How does an antibody grip a surface made largely of long, charged and polar side chains? Arginines and glutamines are comfortable in water, so a binder that covers them has to supply salt bridges and hydrogen bonds in return, while making use of the few nonpolar residues between them. That is the problem at this site on a small CPxCG-related zinc finger protein from Haladaptatus pallidirubidus.

The target sequence is: MTCPDCGEERLSFVVPSELREDVPGEPISVLLCPHCLQLEPVEDPNTEFTDFTTLSDALPKDEDTAAAMALAAALLSSLALHRQHIDALLDRVEAAGVDPLLVLDRLADDPELEPNFDIESRRRQLLQLRE

We start from this antibody Fv: VH: DVQLQESGPSLVKPSQTLSLTCSVTGDSKKVDDASWIRKFPGNRLEYMGYVEDERNTYYNPSLKSRISITRDTSKNQYYLDLNSVTTEDTATYYCANYLGLYWGQGTLVTVSA VL: DIVLTQSPATLSVTPGNSVSLSCRASQSIGTSLHWYQQKSHESPRLLIKYASKLLSGIPSRFRGRGRGTRFRLSINSVETEDFGMYFCQQDKEPLLTFGGGTKLEIK

Here is the predicted structure of the unmutated complex.
């Protein structure tokens, strides 16, 4: 499906069952734009599924940790609207031994990503929030 | 150190638009968002809305038809526009960052004929 | 909307005594409850975030506790600079809401 924000082709991802409650709407699957990180939950996908680790080399190698981090990054489109979900996902990333702020820095440097929000601004907000 | 300061009219007539500015000075990179909160006579606080980026806003549903919150990153300023005001909009208006770490001094706006 | 109910509305105390202020949420908000102090003619000041985490620079006589729907702010040995309004605020949902406040005044 084409991304409504940037026109690129969105990819389908299965949300790991342990992460579903941490995504708004508790979806089985999501459409995620690999260019701008636009996220849309879907209930009944019948398309090819993609491994979250393929979204960016900046993501952790562990598939479940990559999923948590990618979903958190997409939800940072609005920290205020998604605050509780982002916190839960980042807690999982931290529990796996990964620094989510470092991953955000690497995502900001990924030339294939142009999200519709300022990653550096979100990084500063997260630092203040989680300090 | 970071300073937030509200500015704008202290008196607005009913049916007009209330327009306020929040200016961020000092270490302004510590403020990446803004909320507007108002305090009515009687000490009731109401969250009006929030802006993170030029495109990412949230508005209190009770105000959604009349409110606009915007920012100008180059000026380190955030703006509140509230249309079609009535005397019920008389309040002290504050700007603050989302986490509530930095607040302006507040500005009293009276809506009166 | 999540409604926060604060009690008592006014609390009169002699400096040196201890007090406890109550905030009740209309539905569970986990620990997404924050406490502010506001003195006359000043802006609100964040004291405690996430029910119990004291902000840097806030005296240790302030203590928050609670989870779910019931929260308390305690002040051990109230000092004269502590008088003023205290508000709880939740951010569990995007519409942030505040309690009606407790006025702490000298007895």
């Amino acid at each position: 499906m084409t991304c409504p924000d940037c026109g690129e082709e969105r990819l389908s991802f299965v949300v790991p069952s342990e992460l579903r409650e941490d995504v708004p709407g508790e979806p089985i699957s999501v459409l995620l734009c690999p260019h701008c990180l636009q996220l849309e939950p879907v209930e009944d996908p019948n398309t090819e599924f993609t491994d979250f680790t393929t979204l960016s080399d900046a993501l952790p190698k562990d598939e479940d940790t990559a999923a948590a981090m990618a979903l958190a990054a997409a939800l940072l489109s609005s920290l205020a609207l998604h605050r509780q979900h982002i916190d839960a996902l980042l807690d999982r990333v931290e529990a796996a031994g990964v620094d989510p702020l470092l991953v955000l820095d690497r995502l900001a440097d990924d030339p294939e990503l142009e999200p519709n929000f300022d990653i550096e601004s979100r990084r500063r907000q997260l630092l203040q929030l989680r300090e | 150190d970071v300073q937030l300061q509200e500015s704008g009219p202290s008196l607005v007539k009913p049916s007009q638009t209330l327009s306020l500015t929040c200016s961020v000075t000092g270490d302004s990179k510590k403020v990446d968002d803004a909320s507007w909160i108002r305090k009515f006579p009687g000490n009731r606080l109401e969250y009006m809305g929030y802006v993170e980026d030029e495109r990412n806003t949230y508005y209190n549903p009770s105000l959604k038809s009349r409110i606009s919150i915007t920012r100008d990153t180059s000026k380190n300023q955030y703006y509140l526009d509230l249309n079609s005001v009535t005397t019920e909009d008389t309040a002290t208006y504050y700007c603050a960052n989302y986490l509530g770490l930095y607040w302006g001094q507040g500005t009293l706006v009276t809506v009166s004929a | 909307d999540i409604v926060l109910t604060q009690s008592p509305a006014t609390l009169s105390v002699t400096p040196g005594n201890s007090v406890s202020l109550s905030c009740r949420a209309s539905q569970s908000i986990g620990t997404s409850l924050h406490w502010y102090q506001q003195k006359s003619h000043e802006s609100p000041r964040l004291l405690i975030k996430y029910a119990s985490k004291l902000l840097s620079g806030i005296p240790s006589r302030f203590r928050g506790r609670g989870r779910g729907t019931r929260f308390r702010l305690s002040i051990n040995s109230v000092e004269t600079e502590d008088f003023g309004m205290y508000f709880c605020q939740q951010d569990k949902e995007p519409l942030l809401t505040f309690g009606g406040g407790t006025k702490l005044e000298i007895k």

H: and L: mark the heavy and light chains, residues without a prefix belong to the target, and numbering runs sequentially along each chain. Every structure and binding verdict here comes from computation, not from experiment.

At the outset, the heavy chain faces a helix bearing Arg122, Arg124, Gln125 and Gln128, along with the loop from Ser78 to Leu81. The light chain meets Arg83 and Gln84 on the helix after that loop. Each design is built on the best design so far and compared with it.

## Design 1

H:E52G+H:Y98K ranks far worse, with no reliable binding pose. In the starting design, H:Glu52 of CDR-H2 forms a salt bridge with Arg122 and hydrogen bonds to the backbone of Leu79 and Ala80, which glycine cannot reproduce. In CDR-H3, lysine replaces a ring resting on Ala80 and brings positive charge toward an arginine-rich surface. Either change could be responsible.

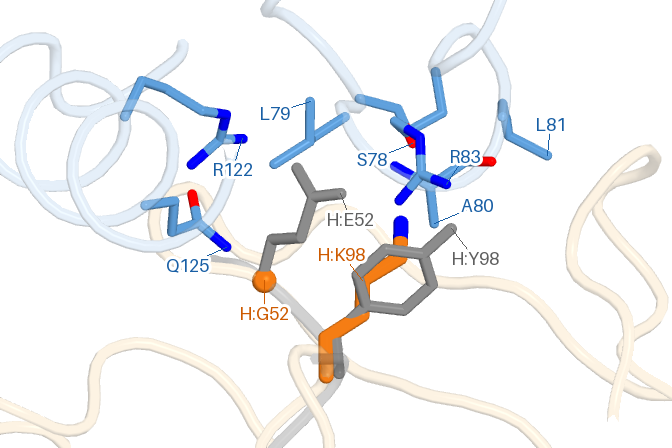
H:E52G+H:Y98K is laid onto the earlier pose near Leu79, Ala80 and Arg122, with old side chains in gray, new ones in orange and target residues in blue. Dashes in these pictures mark polar contacts in a single prediction; the discussion ignores those that don't recur across predictions.

## Design 2

With H:K29R+L:Y50L, predicted affinity is much lower and the pose becomes uncertain. H:Lys29 in CDR-H1 bonds to Arg124 through its backbone, which arginine could in principle also do. L:Tyr50 in CDR-L2 hydrogen bonds to Arg83 and leans against Leu129, and leucine has no hydroxyl for that bond. We cannot separate the two effects.

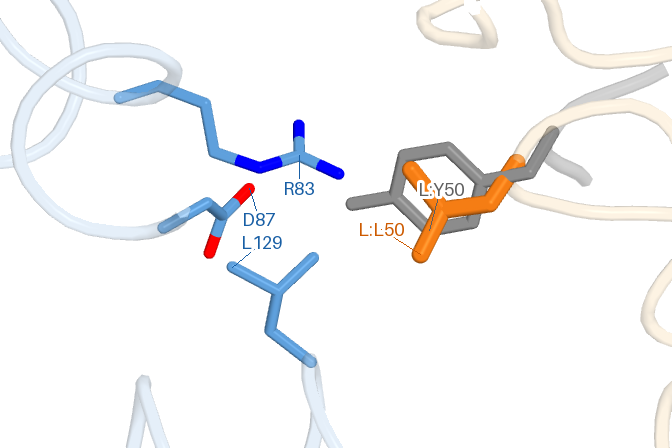
L:Y50L is shown with Arg83, Asp87 and Leu129.

## Design 3

H:N97Y is predicted to be strongly deleterious. H:Asn97, at the base of CDR-H3, only grazes Gln128, yet the tyrosine variant has no dependable pose. The contacts do not explain this, although a large ring may disturb the loop's shape.

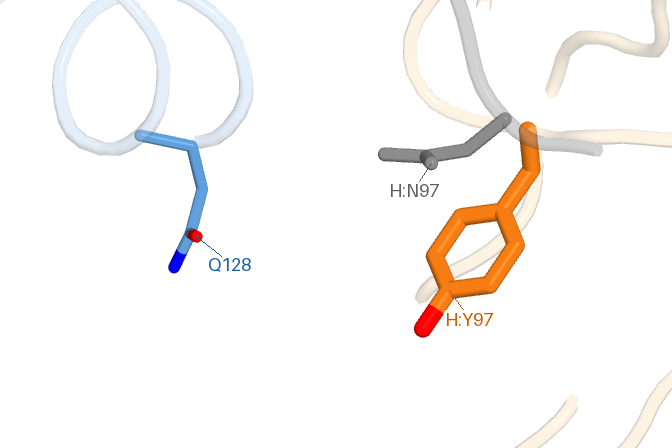
H:N97Y is shown beside Gln128.

## Design 4

H:D33P+H:L99N is a far poorer predicted binder, and the complex cannot be placed with confidence. Proline lacks the carboxylate with which H:Asp33 in CDR-H1 can hydrogen bond to Gln125. Asparagine puts a polar amide where H:Leu99 in CDR-H3 lay against Gln128 and Leu129. Both losses could plausibly matter.

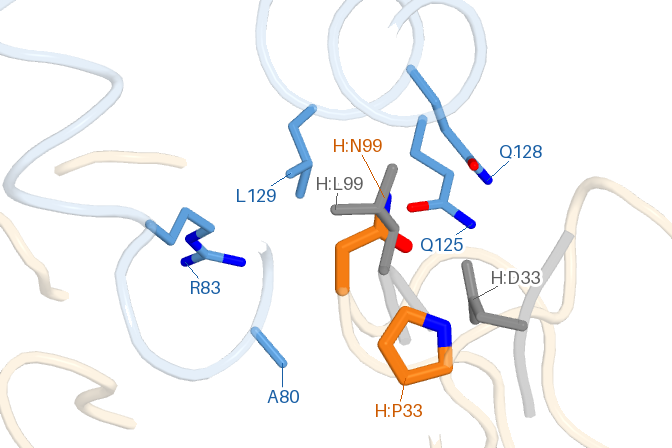
H:D33P+H:L99N is shown with Gln125, Gln128 and Leu129.

## Design 5

H:Y102I is predicted to be neutral. The tyrosine at the end of CDR-H3 brushes Gln128, and isoleucine makes no lasting target contact. Elsewhere, H:Tyr98 gains a hydrogen bond to Arg83 while H:Lys30 loses its backbone bond to Gln128, perhaps an even trade. We keep the starting design.

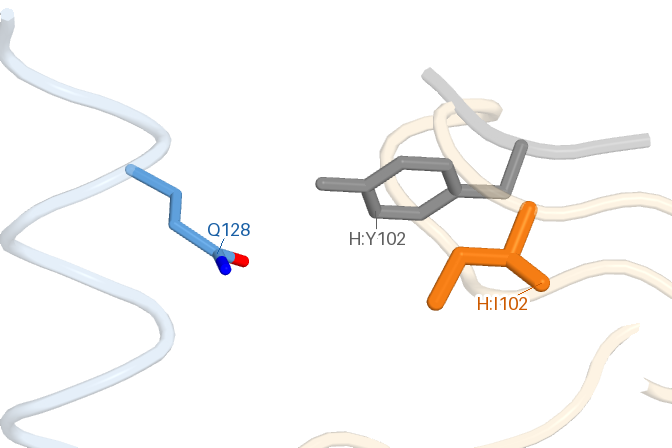
H:Y102I is shown near Gln128.

## Design 6

For H:D53H, the predicted effect is strongly negative. H:Asp53 in CDR-H2 forms a salt bridge with Arg122, and with histidine no trustworthy pose remains. Histidine is bulkier and mostly uncharged, so this single mutation suggests that Arg122 needs an acidic partner here, even with H:Glu52 next door.

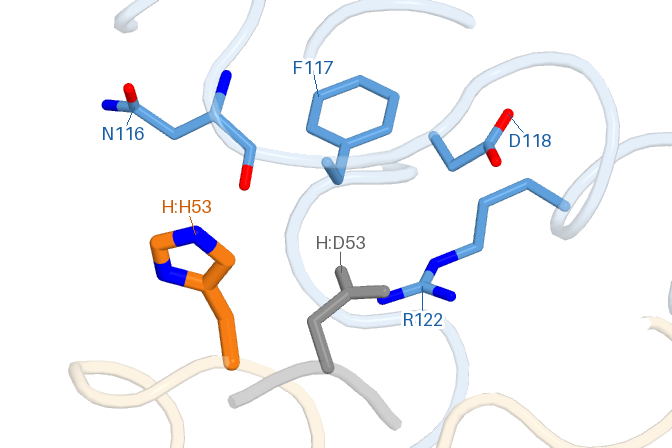
H:D53H is shown with Asn116, Phe117, Asp118 and Arg122.

## Design 7

H:K29A+H:D33L ranks much worse and yields no convincing pose. Alanine keeps the backbone that H:Lys29 uses to reach Arg124, but leucine cannot replace the hydrogen bond from H:Asp33 to Gln125. Suspicion falls on position H:33, though it again changes in company.

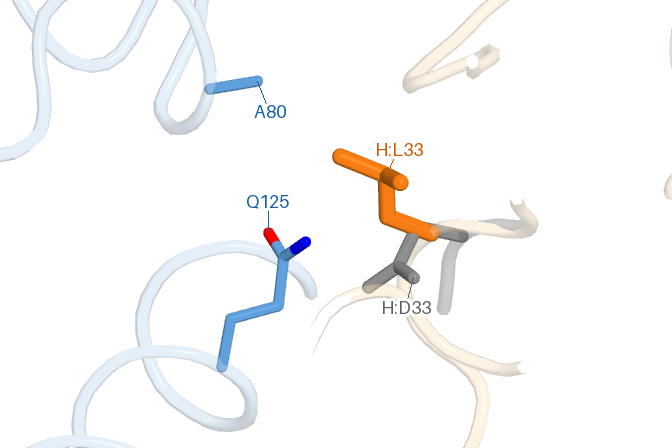
H:D33L is laid onto the earlier pose beside Ala80 and Gln125.

## Design 8

H:Y98F+L:S32L ranks better. Without the hydroxyl, H:Phe98 still rests on Ala80 and now also lies against Arg83. In CDR-L1, L:Leu32 trades serine's hydrogen bond to Gln84 for nonpolar contact with the same residue.

Nearby, H:Glu52 closes on Ala80 and L:Asp91 on Arg83, while L:Tyr50 loses its bond to Arg83, and L:Lys92 and L:Pro94 loosen from Gln84 and Leu81. Arginine and glutamine have hydrocarbon stems, and covering these may outweigh the losses. The two mutations share the credit, and this becomes the best design so far.

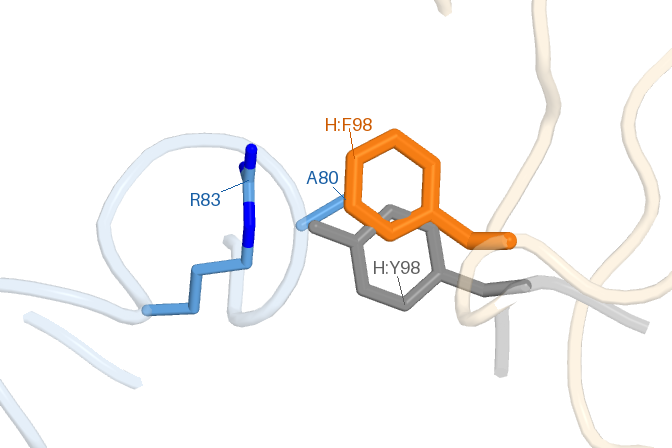
H:Y98F is shown with Ala80 and Arg83.

## Design 9

Predicted affinity is far lower for H:D33R+L:L96V, whose pose is unresolved. L:Leu96 in CDR-L3 has only marginal contact with Arg83, whereas H:Asp33 bonds to Gln125 and here becomes long and positive. Proline, leucine and arginine at H:33 have all accompanied a lost pose, which points toward a need for aspartate without isolating it.

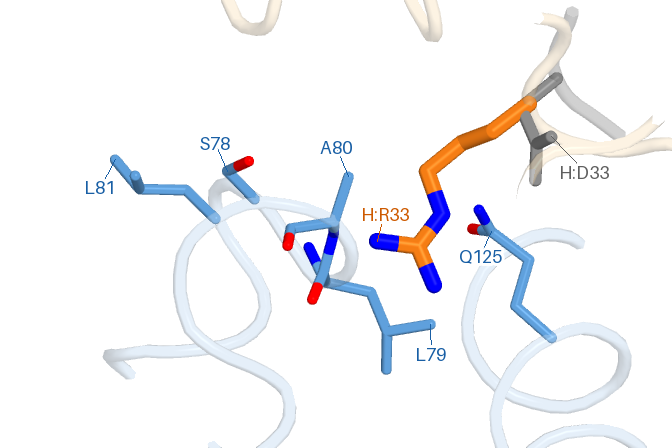
H:D33R is laid onto the earlier pose near Ser78, Leu79, Ala80 and Gln125.

## Design 10

H:K30G+L:L32N is a poorer predicted binder. H:Gly30 in CDR-H1 keeps the backbone bond to Gln128, and L:Asn32 stays against Gln84 while adding a hydrogen bond. L:Pro94 regains Leu81, but H:Asp32 fits less closely against Arg124. Glycine may loosen the loop, or asparagine may cost more to take out of water. The extra hydrogen bond does not rescue the pair, and we keep design 8.

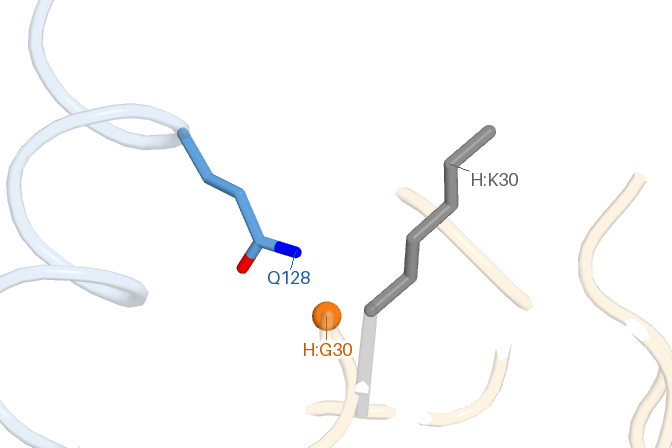
H:K30G is shown beside Gln128.

## Design 11

The predicted effect of H:K29L+L:Y50K is positive. H:Leu29 keeps the backbone bond to Arg124 and now nestles against that residue, with no positive charge to oppose it. L:Tyr50, by this point only skimming Leu129, gives way to a lysine that forms a salt bridge with Asp87. Both changes appear to suit the local charge, although neither is tested alone. We carry both forward.

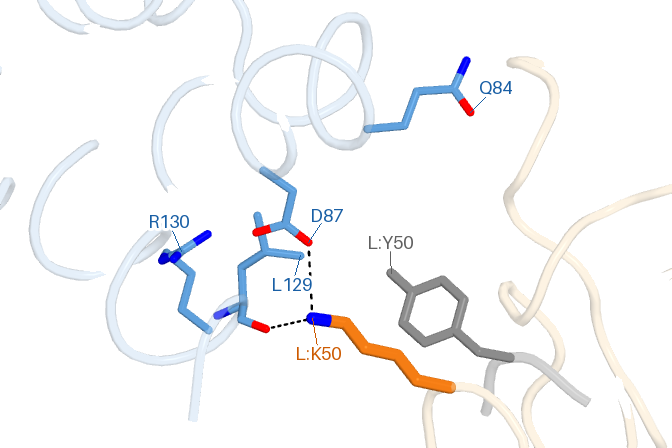
L:Y50K is shown with Gln84, Asp87, Leu129 and Arg130.

## Design 12

L:D91M ranks worse than design 11. L:Asp91 in CDR-L3 lies along Arg83, holding it by a salt bridge and a backbone hydrogen bond. Methionine retains only the backbone bond, so the loss of charge pairing and close fit is the likely cost.

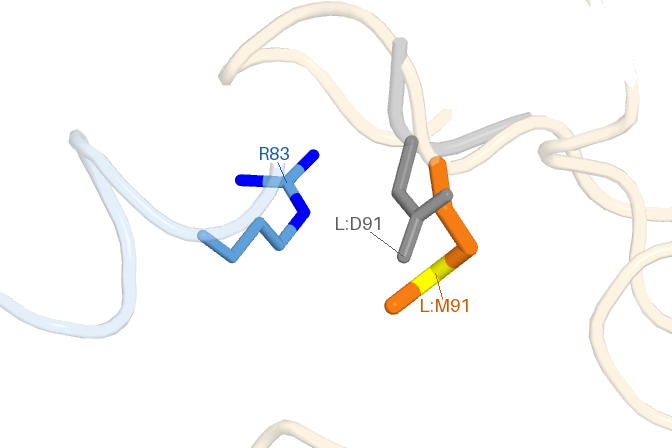
L:D91M is shown beside Arg83.

## Design 13

L:P94D is predicted to be beneficial. Proline and aspartate alike make only glancing contact with Leu81, but the neighboring L:Glu93 gains a backbone hydrogen bond to Arg83. The effect seems indirect: removing proline may let CDR-L3 adjust, and added negative charge may suit the nearby arginine. This is now the best design so far.

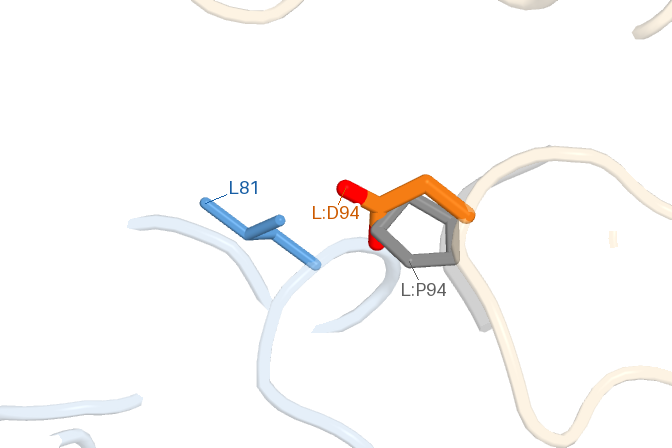
L:P94D is shown near Leu81.

## Design 14

H:N56Y+L:D91E is a much poorer predicted binder. In CDR-H2, H:Asn56 bonds to the Ser77 backbone and touches Ser78, while tyrosine bonds to Ser77 and spreads across Ser77, Ser78 and Leu81. L:Glu91 preserves the aspartate's contacts with Arg83 and Gln84. New salt bridges even join H:Asp32 to Arg122, H:Arg55 to Asp5 and L:Asp94 to Arg83.

However, CDR-H1 loses its backbone bonds to Arg124 and Gln128, and H:Asp32 eases away from Arg124. The larger side chains may shift the antibody off that helix. We stay with design 13.

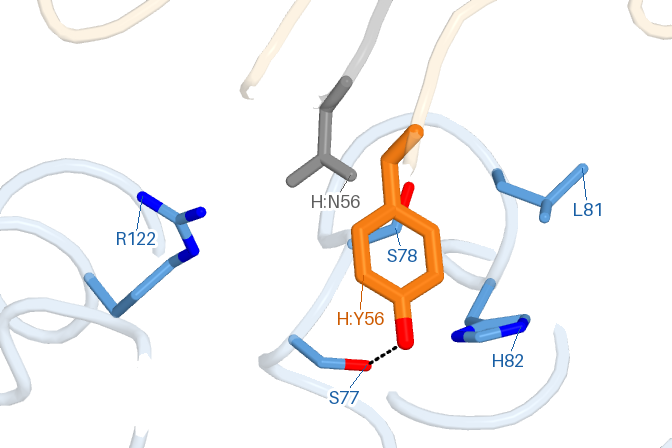
H:N56Y is shown with Ser77, Ser78 and Leu81.

## Design 15

H:L101E+L:L32I is predicted to be severely deleterious. H:Leu101 in CDR-H3 rests against Gln128, whereas glutamate sits close to the like charge of Glu131. L:Ile32 touches Gln84 as leucine does. H:Glu52 gains contact with Ala80 but loses its Arg122 salt bridge and its fit against Gln125, and H:Asp32 loosens from Arg124. Repulsion is the likelier cause, though isoleucine may contribute.

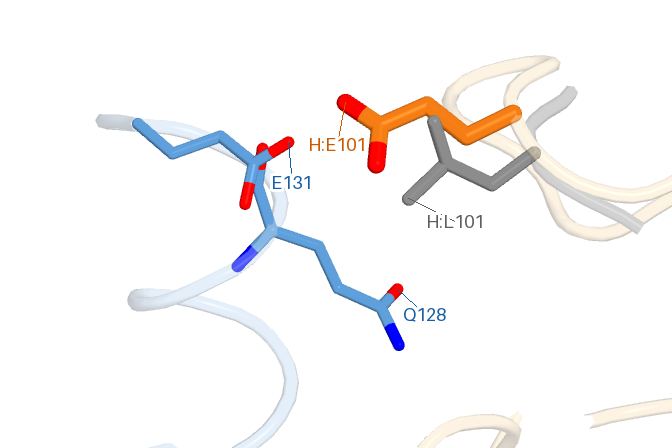
H:L101E is shown with Gln128 and Glu131.

## What the target wants

The best design overall is design 13, which carries H:K29L+H:Y98F+L:S32L+L:Y50K+L:P94D and ranks far better than the start, with a confidently predicted interface.

Its sequence is: VH: DVQLQESGPSLVKPSQTLSLTCSVTGDSLKVDDASWIRKFPGNRLEYMGYVEDERNTYYNPSLKSRISITRDTSKNQYYLDLNSVTTEDTATYYCANFLGLYWGQGTLVTVSA VL: DIVLTQSPATLSVTPGNSVSLSCRASQSIGTLLHWYQQKSHESPRLLIKKASKLLSGIPSRFRGRGRGTRFRLSINSVETEDFGMYFCQQDKEDLLTFGGGTKLEIK

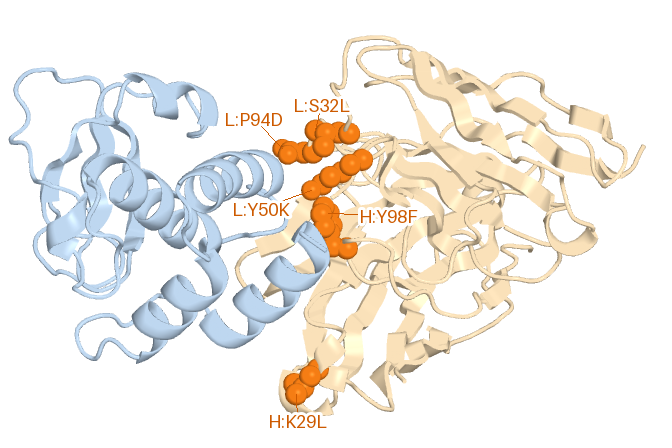
The final complex is shown with the target in pale blue, the binder in pale orange and the side chains that differ from the start as orange spheres.

The predictions favor acidic partners for the target's arginines: H:Asp32 for Arg124, H:Glu52 and H:Asp53 for Arg122, and L:Asp91 for Arg83. Single mutations support this directly at H:53 and L:91. H:Asp33 supplies a hydrogen bond to Gln125, and positive charge finds a place at L:Lys50, opposite Asp87.

Around these pairs, the predictions favor nonpolar side chains: H:Phe98 against Ala80 and Arg83, H:Leu29 against Arg124, L:Leu32 against Gln84, and H:Leu99 and H:Leu101 along the helix at Gln128. That evidence comes from paired mutations, so individual contributions remain uncertain. Backbone bonds from CDR-H1 and CDR-L3 complete the interface, with aspartate preferred to proline at L:94.

They argue against removing those acids, putting a bulky ring at H:97 and, more tentatively, placing negative charge near Glu131. New contacts at one edge are also a poor predicted bargain when CDR-H1 loses its hold on Arg124 and Gln128 at the other.